The starting design is a 117-residue nanobody modelled against the cyanophage baseplate Pam3 plug gp18 domain-containing protein. It sits with CDR3 on a patch of aromatic residues in the target's strands, while CDR2 and part of the framework lie against the neighbouring loops. All structures and effects on binding described here are computed, not measured.

Target sequence: MIMQQIPVTQSPHQEQTFEFNGTKIRLTLRFNSVGRFWAMDVFELVNQKQICTGQALACGVPLLVRSTQPYFFFLEDESGAELDPMEISDLGTRCFLYIGEKSS

Starting design: QWQLVESGGGLVQAGGSLRLSCTASGFTISKIDMGWYRQTAGNEREWVAFIRSSGSTLYADSVKGRFTISRDNAKNTVYLQMNSLKPEDTAVYYCAAFDRAEWILSWGQGTPVTVSS

The two are predicted to dock like this:
Amino acid sequence: MIMQQIPVTQSPHQEQTFEFNGTKIRLTLRFNSVGRFWAMDVFELVNQKQICTGQALACGVPLLVRSTQPYFFFLEDESGAELDPMEISDLGTRCFLYIGEKSS
Amino acid sequence: QWQLVESGGGLVQAGGSLRLSCTASGFTISKIDMGWYRQTAGNEREWVAFIRSSGSTLYADSVKGRFTISRDNAKNTVYLQMNSLKPEDTAVYYCAAFDRAEWILSWGQGTPVTVSS
Repeated sequence: MIMQQIPVTQSPHQEQTFEFNGTKIRLTLRFNSVGRFWAMDVFELVNQKQICTGQALACGVPLLVRSTQPYFFFLEDESGAELDPMEISDLGTRCFLYIGEKSS
Repeated sequence: QWQLVESGGGLVQAGGSLRLSCTASGFTISKIDMGWYRQTAGNEREWVAFIRSSGSTLYADSVKGRFTISRDNAKNTVYLQMNSLKPEDTAVYYCAAFDRAEWILSWGQGTPVTVSS
């Protein structure tokens, strides 16, 4: 099992496509300035399936989009304080996003 | 092989309380982050509460003040005390074990909770 850091920026709307363990994923990240949180959408390109929409990012806990998906996301707060990314500048500087393979 | 078995789910009236248990086998939980997730039909599995191996706890905003996660390392068991239950808490609740050092995430099979109005 391996984890992979997803390179992210501070742009309030960003989208990227990458492959993880044979699955092609389109990841969209958006900052909600009213609610002060980052949200993610996950879409599987080959299956043409929306896995989640508007999943709020929280630090320090595995983020799961569906029970059948073989992967999860994890947002690490490098400061150790486990503070969610409430400012646009928090993503990619203090909070780092990872994707990992589920096991057992 | 790592196994997690949830128990304690059931039917309860709104305003009531329920205590979920999750017993681990095949590993000891003392150095493992443990947590609870829940899933309603047609929705993503959401995290609810996490307890670090250090003992520090994290709660989703929707459950803060109502739910309490705890661990008993001697029994290799983690608990979720759910108070002041609402119909919106109706879900299948899953126990999870996250070995942050080895990047291992493991699941139980889930225990259904129904909160009636």

Residues are numbered sequentially along each chain, not by an antibody scheme. In the binder's CDR3, Phe98, Trp103 and Leu105 gather around target Phe72, and Arg100 rests on target Phe74 while pairing with Glu82. In CDR2, Phe50 covers target Val61 and Pro62, and Arg52 makes a second salt bridge to Glu82. Framework residues, including Tyr37 and Trp47, line the target loop from Ala58 to Ser67. Each mutant is made from the incumbent, the best design so far, and compared with it.

The first mutant is Leu58→Lys, and predicted affinity rises. The leucine, in CDR2, only grazes the target. Lysine forms a salt bridge with target Asp84 and hydrogen bonds to the backbone of Cys59 and Glu82, so a long side chain ending in a positive charge seems well suited to this cluster of oxygens. The framework also adjusts, gaining contacts with target Val65 and Arg66 and losing one with Leu64. Lys58 is carried forward.

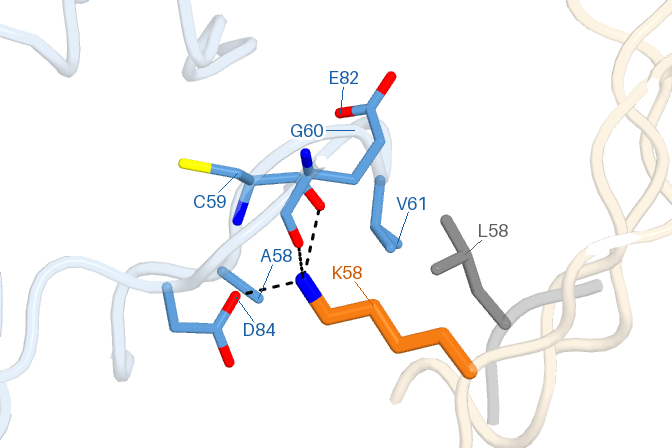
Leu58→Lys near target Cys59, Glu82 and Asp84, with the old side chain in gray, the new one in orange and target residues in blue. Dashes in these pictures mark polar contacts in a single prediction; the description keeps to bonds found in a majority of the models.

With Trp103→Arg, predicted binding is greatly reduced. The tryptophan spreads across target Met1, Met3, Phe72, Phe74 and Tyr98, whereas the mutant cannot be placed reliably on the target. A flexible, charged side chain is probably a poor substitute for a broad ring on this nonpolar surface.

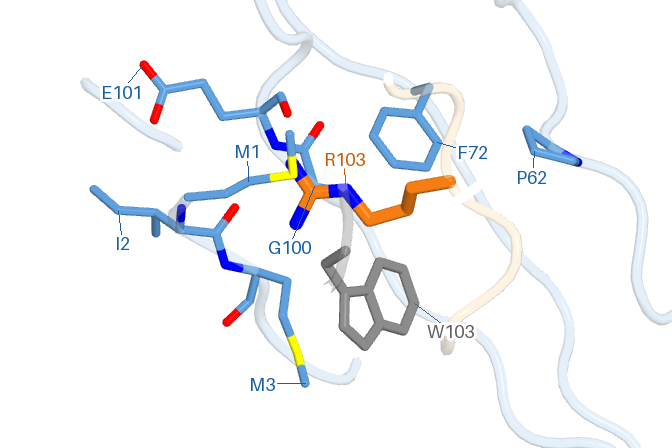
Trp103→Arg, laid onto the incumbent's pose, with target Met1, Met3 and Phe72.

Trp103→Tyr is expected to hurt badly. Of the tryptophan's partners, tyrosine keeps only target Met3, and the pose shifts, with framework contacts to target Ala58, Val65 and Arg66 lost. Being aromatic is evidently not enough, and it may take the full two-ring indole to span the patch.

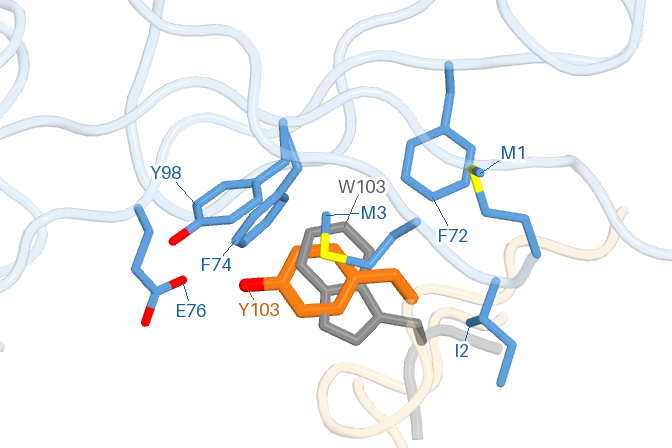
Trp103→Tyr among target Met3, Phe72, Phe74 and Tyr98.

Arg100→Lys leaves predicted binding about the same. Lysine still lies against target Phe74, but its salt bridge goes to Glu76 instead of Glu82, and framework contacts with target Arg66 and Lys102 drop away. With two acids within reach, either long, positive side chain appears to serve. The incumbent keeps Arg100.

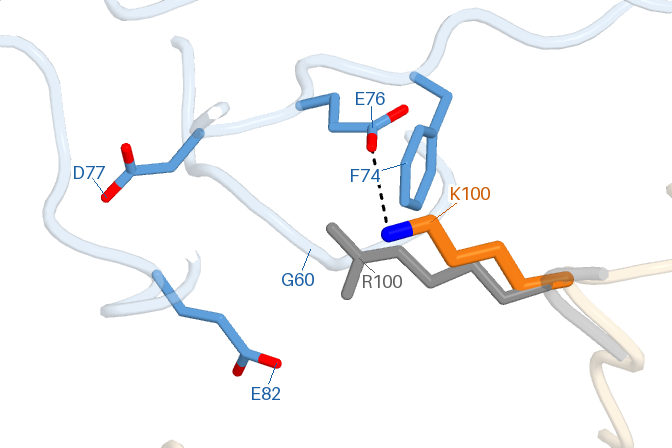
Arg100→Lys with target Phe74, Glu76 and Glu82.

For Ile104→Val, predicted affinity hardly moves. Although this CDR3 position falls between two residues that engage the target, either side chain merely brushes target Ser103, so trimming a carbon probably costs little. Binder Trp103 picks up a contact with target Gly100 to no evident benefit, and Ile104 stays.

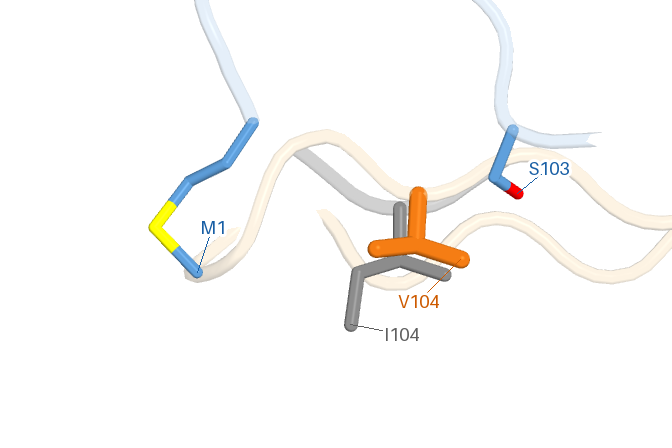
Ile104→Val with target Met1 and Ser103.

Phe98→Ser makes predicted affinity fall steeply. The binder's phenyl ring touches target Pro62, Phe72 and Phe74, linking the loop to the aromatic patch. The serine mutant has no dependable pose, plausibly because a small polar group leaves that hydrophobic space unfilled.

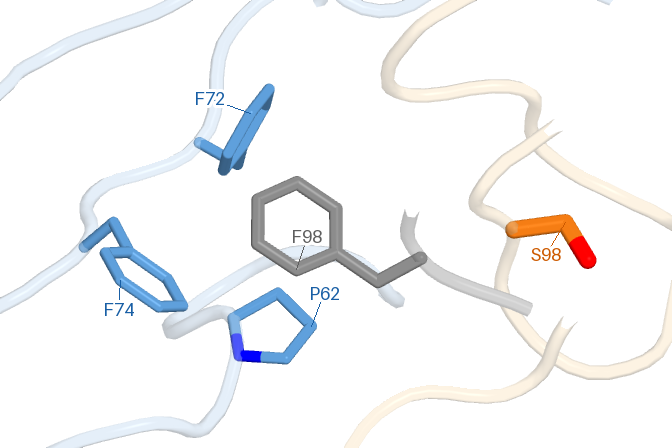
Phe98→Ser beside target Pro62, Phe72 and Phe74.

Leu105→Tyr reduces predicted binding. The leucine, near the end of CDR3, nestles against target Pro62, Val65 and Phe72. Tyrosine keeps Pro62 and Phe72, and its backbone still hydrogen bonds to target Ser103, but it trades Val65 for Leu64. Framework contacts with target Val65 and Arg66 also disappear, which suggests that the larger side chain disturbs the fit around it.

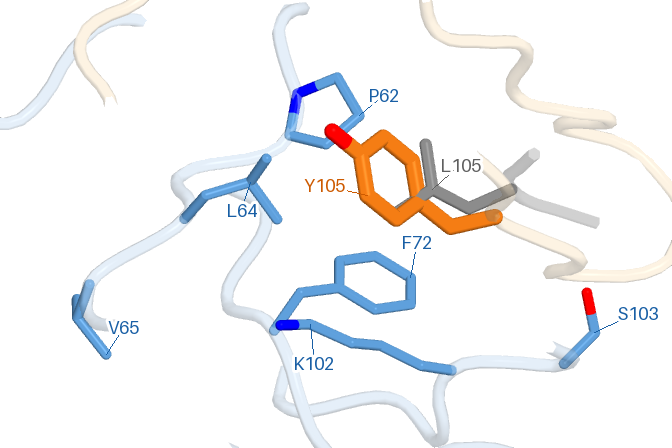
Leu105→Tyr with target Pro62, Leu64, Val65 and Phe72.

Phe98→Val is expected to hurt severely, and the mutant yields no trustworthy pose. Valine is hydrophobic, but it is short and branched, and probably cannot reach across target Pro62, Phe72 and Phe74 as the ring does.

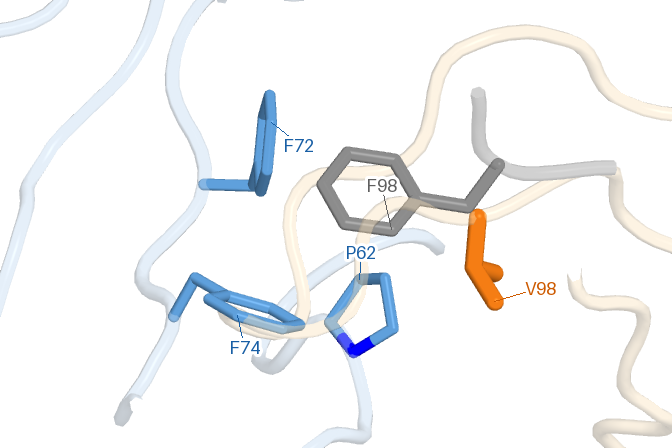
Phe98→Val, superimposed on the incumbent's pose, with target Pro62, Phe72 and Phe74.

With Trp103→Pro, predicted affinity falls sharply. No reliable complex emerges, so the new contacts are unknown. Proline removes the surface that covers the target's methionines and aromatic rings, and its constrained backbone may also reshape CDR3.

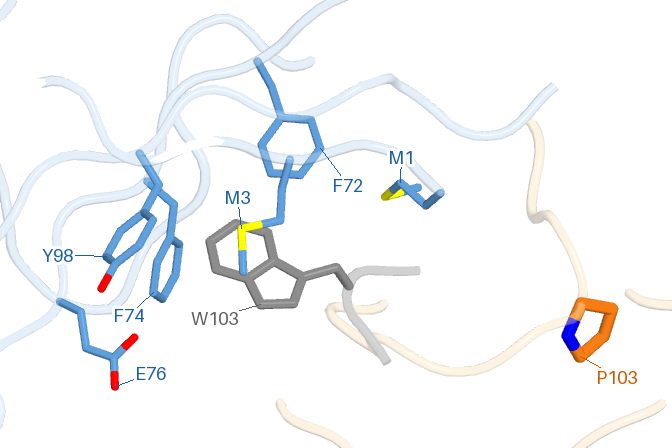
Trp103→Pro, laid onto the incumbent's pose, with target Met3, Phe72, Phe74 and Tyr98.

Phe98→His greatly reduces predicted binding and leaves the binder's placement uncertain. Histidine offers a flat ring, but a smaller and more polar one, whose nitrogens would presumably find no good partners among the side chains of target Pro62, Phe72 and Phe74.

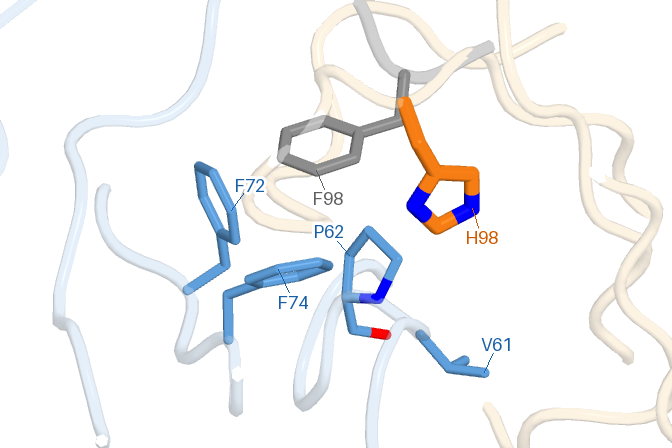
Phe98→His, overlaid on the incumbent's pose, with target Val61, Pro62, Phe72 and Phe74.

With Arg52→Val, predicted affinity rises sharply. This CDR2 position gives up its salt bridge to target Glu82 but still rests against that residue. Elsewhere, binder Trp103 gains contacts with target Ile99 and Gly100 and a hydrogen bond to the backbone of Glu101, while framework contacts with target Ala58, Arg66 and Lys102 are lost. Binder Arg100 and Lys58 already engage Glu82, so the charge at 52 may be redundant, and a compact side chain may let CDR3 settle more closely. Val52 joins Lys58 in the incumbent.

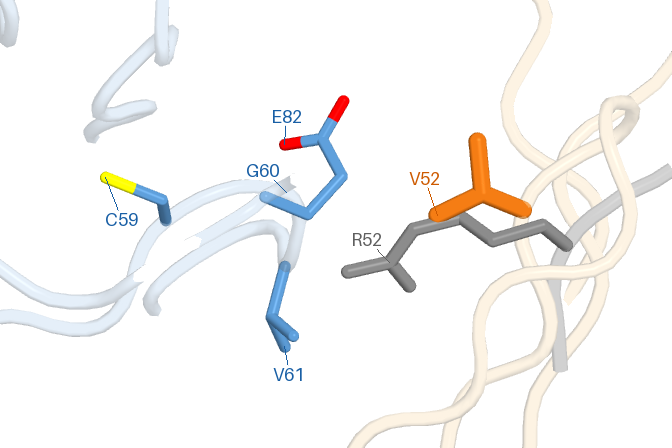
Arg52→Val with target Cys59, Gly60, Val61 and Glu82.

Ser56→Ile improves predicted binding. The serine, also in CDR2, scarcely reaches target Ala81 and Glu82, whereas isoleucine lies against both. No other contacts change, so the gain probably comes from covering the alanine's methyl group and the nonpolar part of the glutamate. The incumbent now carries Val52, Ile56 and Lys58.

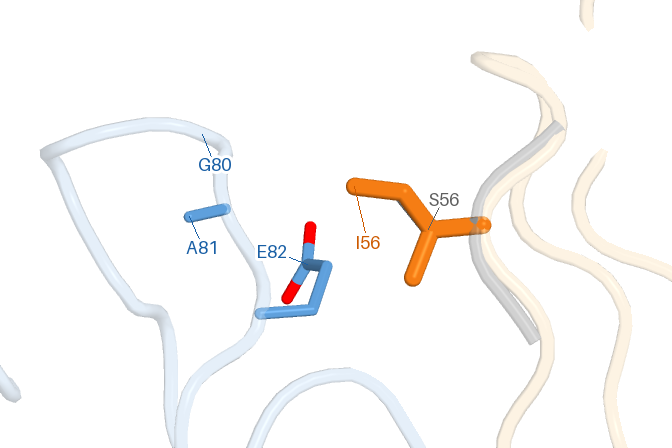
Ser56→Ile beside target Gly80, Ala81 and Glu82.

Arg100→Asn brings a large fall in predicted affinity, and the mutant cannot be positioned with confidence. Asparagine is short and neutral, so it cannot replace the salt bridge to target Glu82 and would offer less surface to target Phe74.

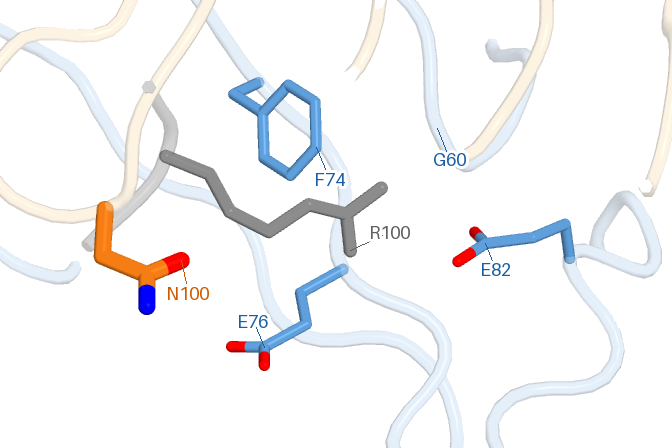
Arg100→Asn, laid onto the incumbent's pose, with target Phe74, Glu76 and Glu82.

After Ile104→His, predicted binding is essentially unchanged. Histidine, like isoleucine and valine, makes only glancing contact with target Ser103. That such different side chains fare alike suggests the position contributes little to the interface. The mutation is not kept.

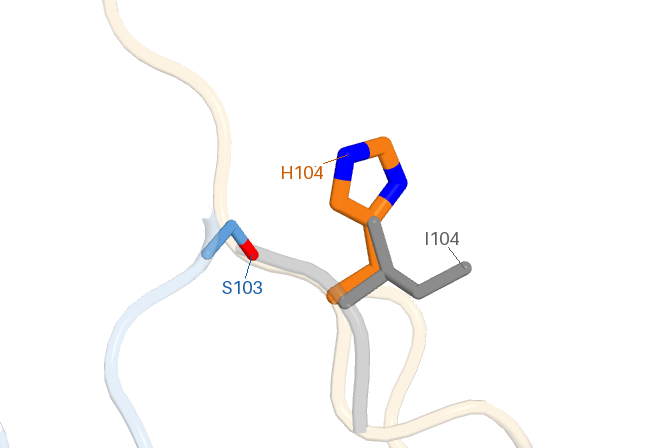
Ile104→His next to target Ser103.

Leu105→Trp is expected to hurt a great deal. Tryptophan retains the leucine's contacts with target Pro62, Val65 and Phe72, along with the hydrogen bond from its backbone to target Ser103. The losses appear at binder Trp103, which no longer touches target Ile99 or bonds to the backbone of Glu101. As with tyrosine, extra bulk at 105 seems to come at the expense of other contacts.

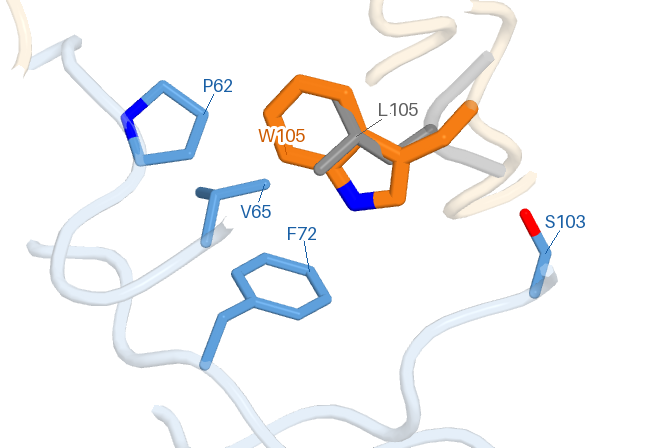
Leu105→Trp with target Pro62, Val65, Phe72 and Ser103.

For Arg100→Leu, predicted binding is much reduced. Leucine preserves the contact with target Phe74 but makes no salt bridge. Since lysine is tolerated and both neutral replacements fare poorly, the positive charge looks like the deciding feature here, in contrast to position 52.

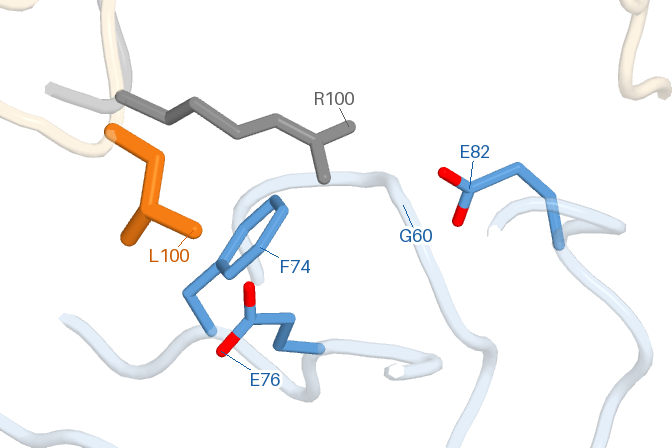
Arg100→Leu with target Phe74, Glu76 and Glu82.

Phe98→Ile sends predicted affinity far below the incumbent's, with no well-defined pose. Isoleucine is larger than valine and strongly hydrophobic, so the site formed by target Pro62, Phe72 and Phe74 appears to need a flat ring as well as nonpolar bulk.

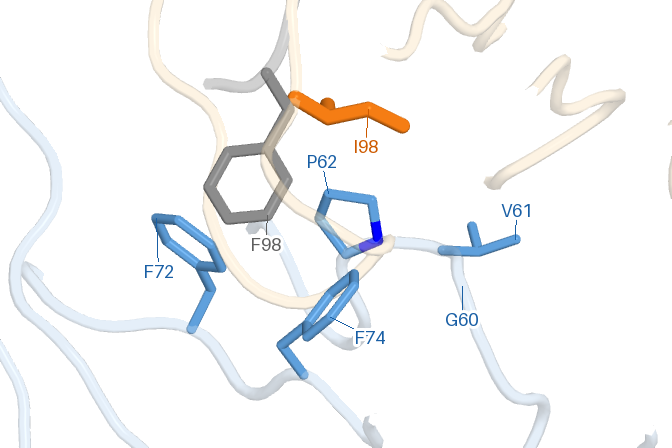
Phe98→Ile, superimposed on the incumbent's pose, with target Pro62, Phe72 and Phe74.

Ile56→Tyr is expected to hurt. Tyrosine contacts target Gly80 and Ala81, giving up the contact that isoleucine makes with Glu82. The long ring may fit this loop less snugly than a medium-sized branched side chain does.

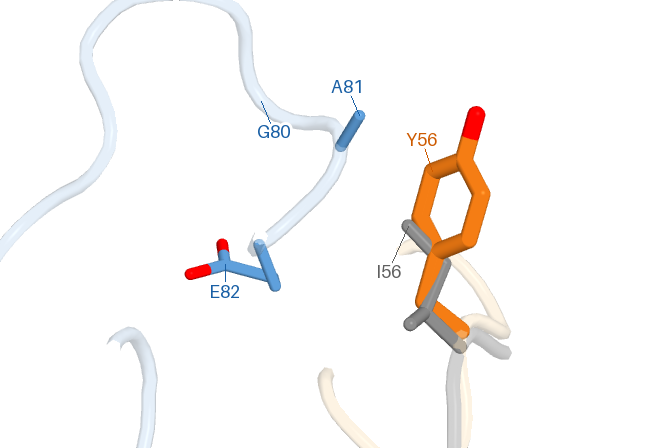
Ile56→Tyr beside target Gly80, Ala81 and Glu82.

With Phe98→Tyr, predicted affinity falls steeply. The ring still meets target Pro62, Phe72 and Phe74, so its own contacts do not explain the result. Binder Trp103, however, gains target Met1 while losing Ile2, Ile99 and the hydrogen bond to Glu101. The added hydroxyl may be hard to accommodate in this nonpolar site and may displace the nearby part of CDR3.

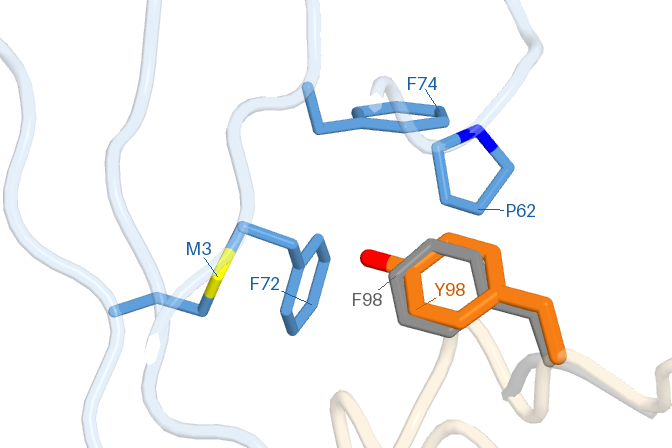
Phe98→Tyr with target Met3, Pro62, Phe72 and Phe74.

The best design of the series is Arg52→Val/Ser56→Ile/Leu58→Lys. Its predicted binding is greatly improved over the start, and its interface is modelled with confidence. All three mutations lie in CDR2.

Final design: QWQLVESGGGLVQAGGSLRLSCTASGFTISKIDMGWYRQTAGNEREWVAFIVSSGITKYADSVKGRFTISRDNAKNTVYLQMNSLKPEDTAVYYCAAFDRAEWILSWGQGTPVTVSS

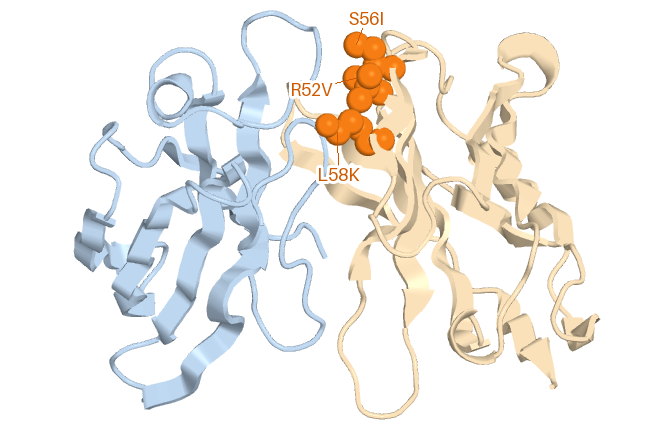
The whole final complex, with the target in pale blue, the binder in pale orange and the side chains that differ from the start as orange spheres.

Against this target, the predictions favor a closely fitted hydrophobic CDR3 over target Pro62, Phe72 and Phe74. In the binder that means phenylalanine at 98, tryptophan at 103 and leucine at 105, together with a long, positive side chain at 100, either arginine or lysine, to reach target Glu82 or Glu76. Binder position 104 tolerates both replacements tried. Binder Tyr37, Trp47 and Phe50 support the interface at target Val61 and Pro62, though no mutant tests them.

Along the target loop from Ala81 to Asp84, the predictions favor a compact valine at binder position 52, a medium-sized aliphatic residue at 56, and a lysine at 58 that reaches both Asp84 and the target backbone. They disfavor smaller, aliphatic or more polar substitutes for binder Phe98, any of the tested replacements for Trp103, neutral residues at 100, and bulky rings at 56 or 105. Arginine at 52 is also disfavored despite its salt bridge, so each side chain is best judged together with what happens across the rest of the modelled interface, especially the seating of binder Trp103.